Side-chain requirements of a minibinder against RimM

An exposed β-strand edge poses a two-part chemical problem: a binder must match its backbone hydrogen bonds while accommodating the side chains around it. At this site on the ribosome maturation factor RimM, from the Terrabacteria group, those side chains mix aliphatic and aromatic surface with charges of both signs.

Target sequence: MLYIGDLVNTHGIKGEVRIISSFKYKELVFKPHNIIYINDEKLEIKTYRKHKNYDMVTFEGYNDINEVLKFKGHKVYINKDDYTFPGPLNEELYGKKVYDKSKYIGVLKEIIDNGGGELLVVKGKKEYLIPYVDEFVKSVGENIELDLIKGFINED

Starting binder sequence: MTKEERLQIVDDYAVELKAPVQIEPIGGDNHYKLMAFRPDGLIVTLFVRITPEGEVTIRREESN

Computed backbone of the complex, before any changes:
């Protein structure tokens, strides 16, 4: 089970709930007919809308506030096997070996986002900050394979 | 100011270079060399000094 957010409160009297989620692919999850898990219960999403900083959902078969109060304060999970994501989760990449043109350069420590896109923080002989874009990142599998500008990595 | 706070400041300057960047300490925890390898072949180097109070001094060099 994969944690994706928190059910923080109910909304109104008809069983709508407020979820806060920073999950990278949440827009692929929060859709009608998709399955999530809260408090070990399997729930099917009926409706979704964005409201301020909240992801607002209703569930099939849950039409009254009294039916959803039990979910307040609980974590929201998914089964990854129910979904196909366009790429790996960032946390799945941490600790992977990083190669530039097939030469080992270090280990991925973290991925940061400073408003202009994601950056790979690679710990090697130096610290490297690499934009997480197809221009530089050629593949992500067991290892991360880069293709950086000539001369960036000193072979001495 | 902690070492982690100084590194965050250095990372913030590195992000502004908008290219792959090498970061190397060159004077303990308060002096860093940032080298950005731009796609057009220009190498931009920042020499960043951060005092314990958080004051930042930067010298910039460019080369081909």
């Amino acid at each position: 089970m994969l944690y994706i957010g928190d059910l923080v409160n109910t909304h109104g009297i008809k069983g709508e709930v407020r979820i806060i989620s920073s999950f990278k692919y949440k827009e692929l999850v929060f859709k009608p007919h998709n399955i999530i898990y809260i408090n070990d219960e399997k729930l099917e999403i009926k409706t979704y809308r964005k409201h301020k900083n909240y992801d607002m959902v209703t569930f099939e078969g849950y039409n009254d506030i009294n039916e959803v109060l039990k979910f307040k304060g609980h974590k929201v999970y998914i089964n990854k096997d129910d979904y196909t994501f366009p790429g790996p989760l960032n946390e799945e990449l941490y600790g992977k070996k990083v190669y530039d043109k097939s030469k080992y350069i270090g280990v991925l420590k973290e991925i940061i986002d400073n408003g202009g896109g994601e950056l790979l923080v690679v710990k090697g002989k130096k610290e490297y900050l690499i934009p997480y874009v197809d221009e530089f990142v050629k593949s992500v599998g067991e290892n991360i394979e880069l293709d950086l500008i000539k001369g960036f990595i000193n072979e001495d | 100011m902690t070492k982690e706070e100084r590194l965050q400041i250095v990372d913030d300057y590195a992000v502004e270079l908008k290219a792959p960047v090498q970061i190397e300490p060159i004077g303990g925890d308060n002096h860093y060399k940032l080298m950005a390898f731009r796609p057009d072949g220009l190498i931009v180097t920042l020499f960043v000094r951060i005092t314990p109070e958080g004051e930042v001094t930067i010298r910039r060099e460019e080369s081909n």

All structures and effects on binding are computed, not measured. The binder has 64 residues, so every residue numbered above 100 belongs to the target. Initially, Val21 and Ile23 in the binder's first strand pair with the backbone of target Leu129 and Glu127. Each mutant is built on and compared with the working design, the best sequence so far.

Asp11Lys/Phe37Lys is predicted to leave binding about unchanged. In the binder's helix, Lys11 replaces repulsion from target Glu127 with salt bridges to Glu110 and Glu127, although it lies near Lys109. In the second strand, Lys37 trades the ring's packing against Gly151 and Phe152 for contact with Ile149, a hydrogen bond to the Lys150 backbone and a salt bridge to Glu155. Gains and losses may cancel, and neither edit is kept.

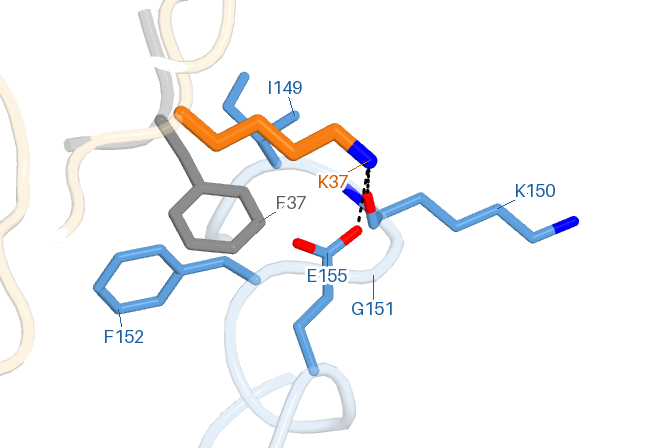
Phe37Lys, with the old side chain gray, the new one orange, and target Ile149, Lys150, Gly151, Phe152 and Glu155 blue. In every panel, a dashed line is a polar contact in that particular model; the description keeps to bonds found in a majority of the models.

With Phe37Lys alone, predicted binding trails that of the working design. The mutant has no reliable docked position, suggesting that a flexible, charged chain is a poor substitute for a flat ring against target Gly151 and Phe152. Lys11 probably offsets this cost in the preceding mutant.

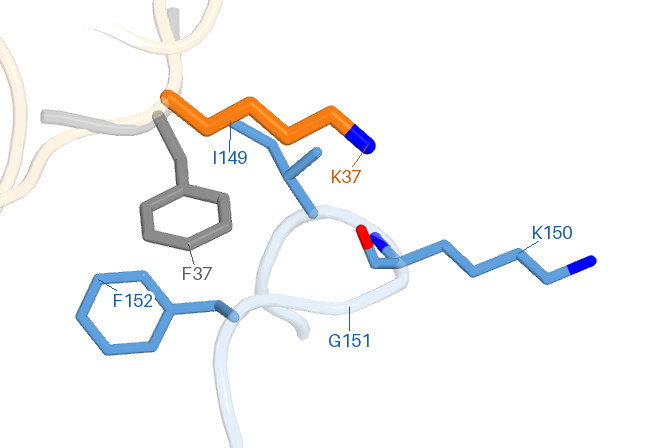
Phe37Lys overlaid on the earlier pose, beside target Ile149, Gly151 and Phe152.

Were the binder to take on Gln22Ile/Pro39Trp, the expected result would be a large loss of binding. First-strand Gln22 lies against target Lys126, Tyr128 and Phe152, hydrogen bonding to Lys126 and the Phe152 backbone. An isoleucine side chain cannot make those bonds, while tryptophan adds bulk to a loop that only grazes Glu135 and Ile149. No dependable complex emerges, and either edit could be responsible.

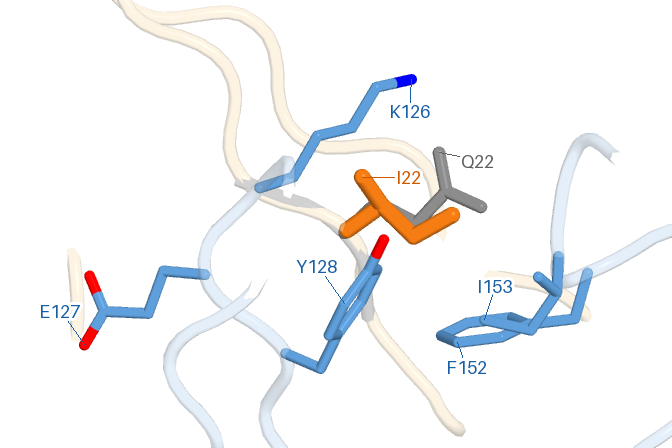
Gln22Ile overlaid on the earlier pose, beside target Lys126, Tyr128 and Phe152.

Phe37Val/Pro39Asn is predicted to weaken binding greatly. Valine is probably too short to cover target Gly151 and Phe152 as the ring does, and removing proline may loosen the adjoining loop. The binder's placement is too uncertain to confirm either explanation.

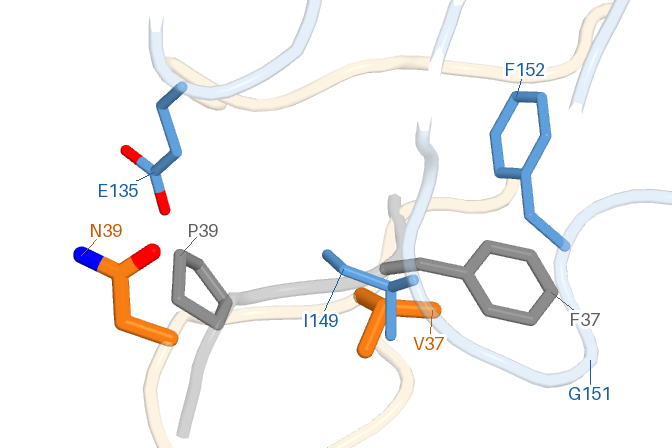
Phe37Val/Pro39Asn on the earlier pose, with target Glu135, Ile149, Gly151 and Phe152.

Modelled binding by Pro20Ile/Val21Ala falls far behind that of the working design. Pro20, in the first strand, nestles against target Pro131, Phe136 and Phe152. A branched side chain may fit there poorly, and alanine favors strand geometry less than valine does, which could weaken the pairing with Leu129. The mutant does not dock convincingly.

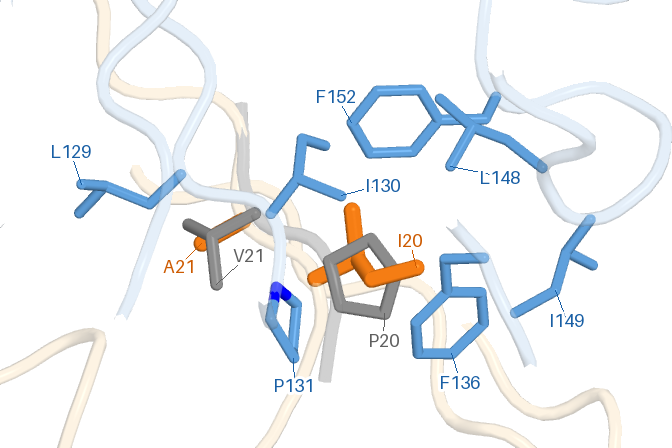
Pro20Ile/Val21Ala on the earlier pose, with target Leu129, Pro131, Phe136 and Phe152.

Adopting Val21Ala/Phe37Leu would bring a predicted loss of binding. Leucine preserves hydrophobic character but lacks the aromatic face that meets target Gly151 and Phe152, and alanine may again unsettle the strand. The new contacts are unresolved, and the two effects cannot be separated.

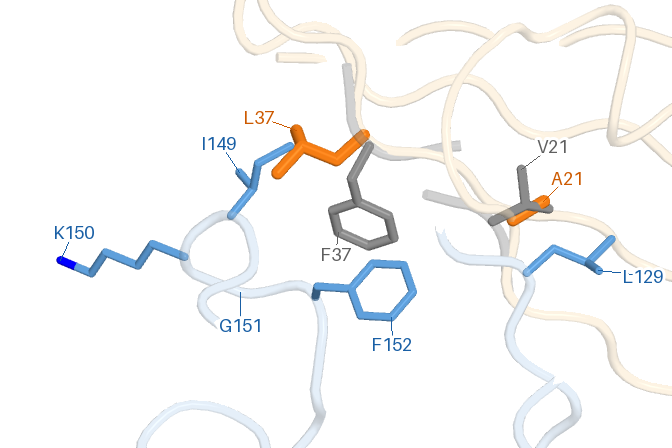
Val21Ala/Phe37Leu on the earlier pose, with target Leu129, Gly151 and Phe152.

Pro20Asn is expected to weaken binding sharply. It removes a rigid, nonpolar ring from against target Pro131, Phe136 and Phe152, and no well-defined complex remains. In this sequence background, the amide may not recover the cost of added flexibility and of shedding water.

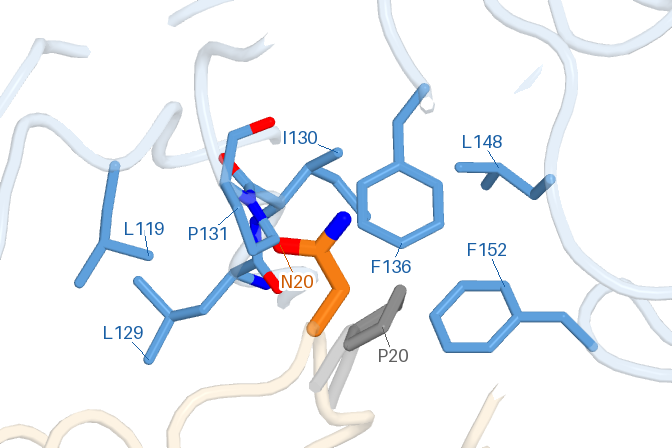
Pro20Asn overlaid on the earlier pose, among target Pro131, Phe136 and Phe152.

Computed binding by Val15Gln/Gln22Val is far below that of the working design. In the helix, a longer polar chain replaces the valine touching target Asn114 and Leu119. In the strand, valine removes the amide that bonds to Lys126 and Phe152. Either mismatch could explain why the binder finds no clear position.

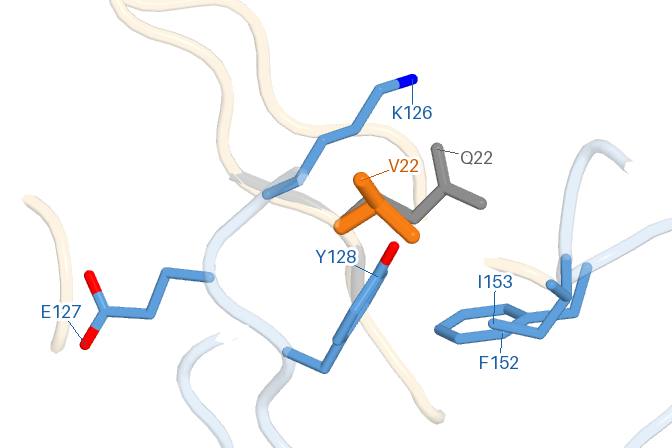
Gln22Val on the earlier pose, with target Lys126, Tyr128 and Phe152.

Were the binder to carry Val21Met/Gln22Leu, predicted binding would drop steeply. Leucine approximates glutamine's size without its hydrogen bonds, and methionine gives up the β-branching that suits the strand opposite target Leu129. Both are plausible costs, although no trustworthy arrangement is available to inspect.

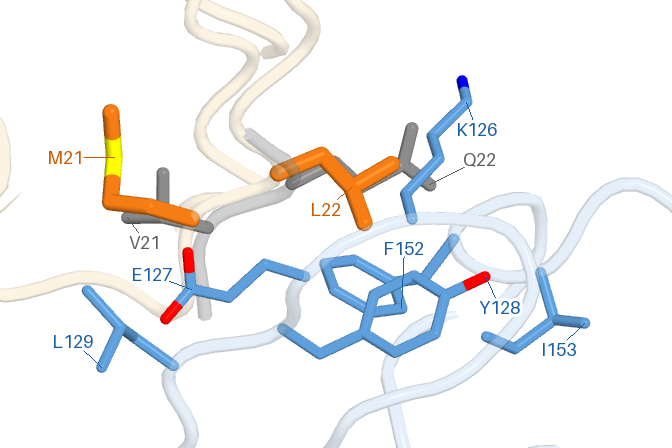
Val21Met/Gln22Leu on the earlier pose, with target Lys126, Tyr128, Leu129 and Phe152.

Gln22Leu/Arg38Trp is predicted to weaken binding severely, and its docking is uncertain. Second-strand Arg38 only brushes target Ile149, so the lost glutamine is the likelier cause. Every hydrophobic replacement of Gln22 fares badly, though each comes with a second edit.

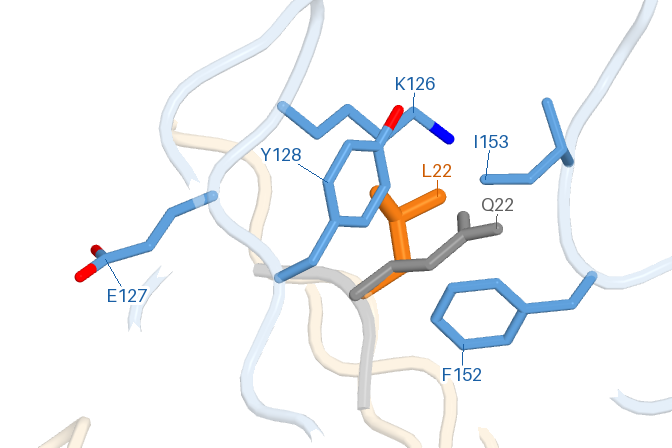
Gln22Leu overlaid on the earlier pose, beside target Lys126, Tyr128 and Phe152.

Predicted binding by Val21Tyr trails that of the working design by a wide margin. Val21 bonds to target Leu129 through its backbone, which tyrosine could also do, yet the mutant has no settled placement. The large ring may obstruct the close approach that strand pairing requires.

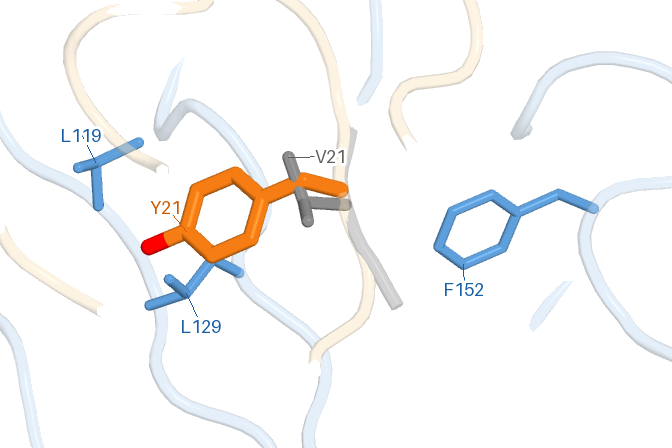
Val21Tyr on the earlier pose, with target Leu119, Leu129 and Phe152.

Taking on Asp11Lys alone yields a predicted improvement in binding. An acid close to target Glu127 becomes a base that forms salt bridges with both Glu110 and Glu127. Turning repulsion into attraction apparently outweighs the loss of packing between binder Ile23 and Glu127. This mutant becomes the working design.

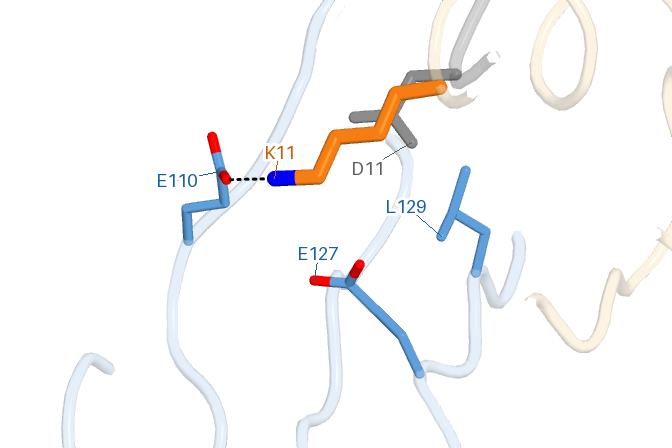
Asp11Lys beside target Glu110, Glu127 and Leu129.

Lys11His/Val15Ala is expected to weaken binding greatly. Histidine is shorter than lysine and mostly neutral, so it is unlikely to sustain the salt bridges, while alanine offers less surface to target Asn114 and Leu119. With both helix contacts altered, the binder cannot be placed reliably.

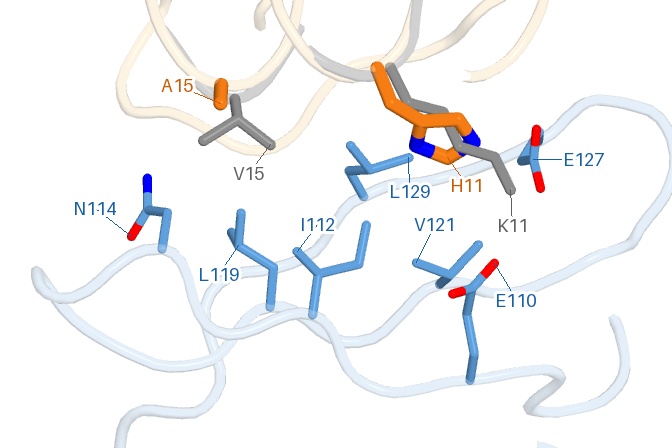
Lys11His/Val15Ala on the earlier pose, with target Glu110, Asn114, Leu119 and Glu127.

Modelled binding by Leu7Tyr/Pro20Asn surpasses that of the working design. Whereas Leu7 in the helix scarcely reaches target Glu127, tyrosine rests against it and forms a hydrogen bond, although Lys11 loses its bridge to that residue. Asn20 leaves Pro131, retains Phe136 and Phe152, adds contacts with Ile130 and Ile149, and hydrogen bonds to the Ile149 backbone. Because Pro20Asn alone does so poorly in the starting sequence, its effect seems to depend on Tyr7, Lys11 or both. The two edits are carried forward.

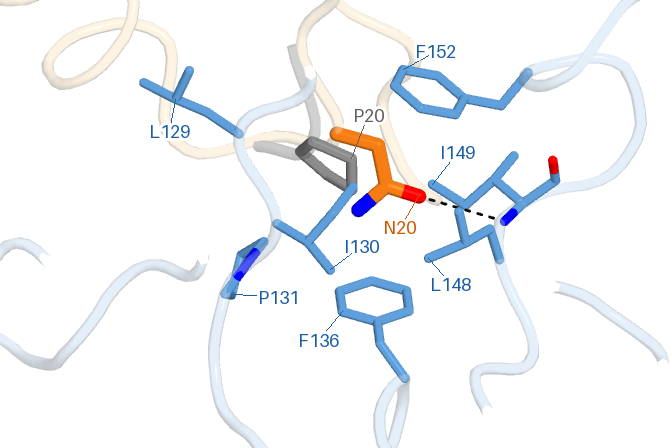
Pro20Asn among target Ile130, Pro131, Phe136, Ile149 and Phe152.

Were the binder to acquire Ile23Leu/Glu24Ala, the expected loss of binding would be large. Position 23 gives up its backbone bond to target Glu127 and its packing against Leu129, and position 24 loses its salt bridge to Lys126. The binder shifts, and the Tyr7 hydrogen bond and remaining Lys11 salt bridge also disappear. This end of the strand appears to hold the wider interface in register.

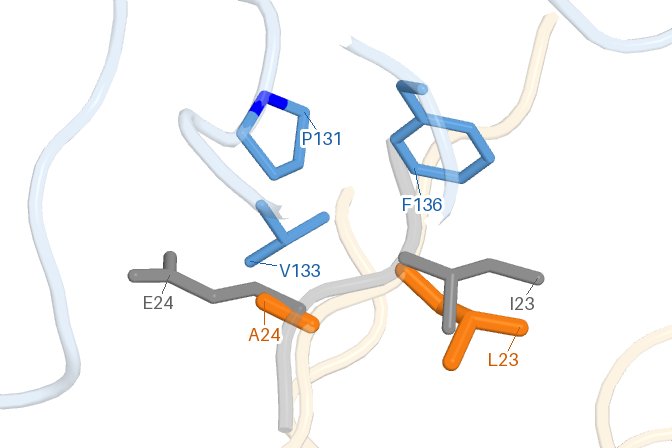
Ile23Leu/Glu24Ala, with the old binder laid onto the new pose, near target Pro131, Val133 and Phe136.

Arg6Leu/Asn30Thr is predicted to strengthen binding. Neither position, in the helix and second strand respectively, touches the target consistently before or after, so direct contacts do not explain the gain. Elsewhere, Lys11 exchanges its Glu110 bridge for packing against Ile112 and Leu119, Asp12 gains a hydrogen bond to Asn114, and Tyr7 loses its packing against Glu127. The helix may be seated slightly differently. Both edits join the working design.

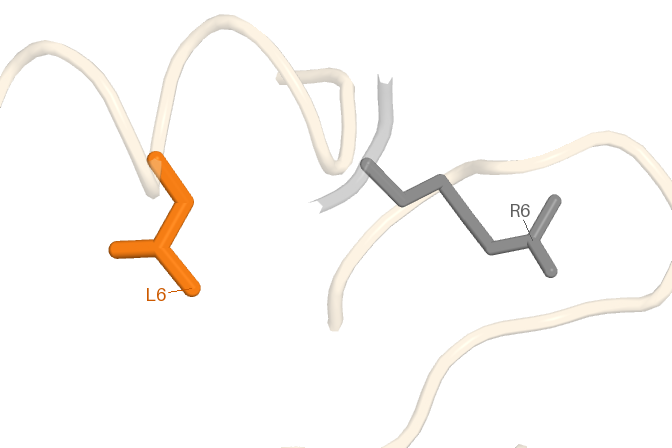
Arg6Leu, with the old binder laid onto the new pose and no target residue close enough to draw.

Computed binding by Ala19Ser/Asn20Gln falls far short of that of the working design. Loop residue 19 still only skims target Leu129 and Pro131. Gln20 keeps the bond to the Ile149 backbone but loses contact with Ile130, while binder Val15 parts from Asn114 and Ile23 regains Leu129. The longer amide may fit less well, but these modest changes do not account for so large a drop. Neither edit is kept.

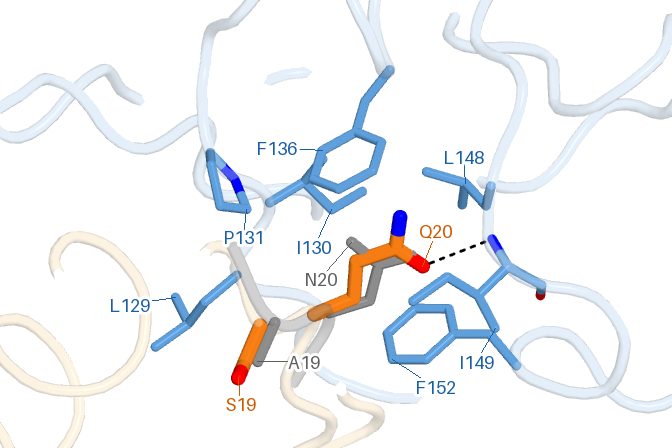
Ala19Ser/Asn20Gln among target Leu129, Ile130, Pro131, Phe136, Ile149 and Phe152.

The best design overall is Arg6Leu/Leu7Tyr/Asp11Lys/Pro20Asn/Asn30Thr. Its interface is modelled with confidence, and its predicted binding is far better than that of the starting sequence.

Final binder sequence: MTKEELYQIVKDYAVELKANVQIEPIGGDTHYKLMAFRPDGLIVTLFVRITPEGEVTIRREESN

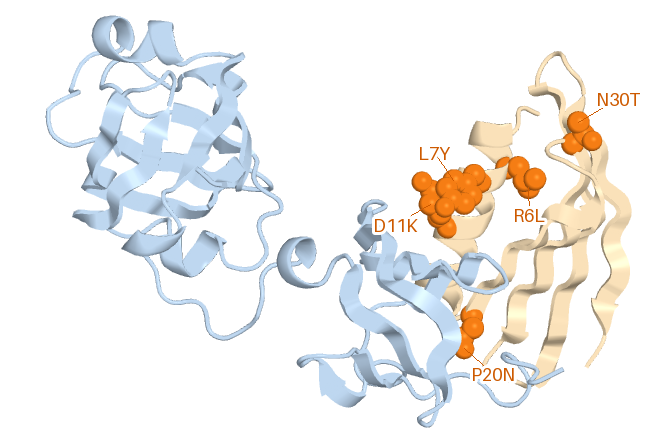
The final complex, with the target pale blue, the binder pale orange and side chains that differ from the start as orange spheres.

Against this target, the predictions favor a binder strand paired with Leu129 and Glu127 through β-branched Val21 and Ile23, with an amide at position 22 and an acid at 24 to engage Lys126. They favor an aromatic ring at 37 over Gly151 and Phe152. Position 20 suits a compact residue against Phe136 and Phe152: proline or, alongside Tyr7 and Lys11, an asparagine that reaches the Ile149 backbone.

On the helix, the preferred residues are lysine at 11, whose charge or aliphatic stem can meet the target, valine at 15 against Leu119, and a hydrogen-bonding tyrosine at 7. Leu6 and Thr30 are favored as a pair, apparently indirectly. The predictions argue against an acid near Glu127, a bulky ring at 21 and loss of the ring at 37. On the less certain evidence of paired edits, they also disfavor hydrophobic residues at 22, a longer amide at 20 and disturbance of positions 23 and 24.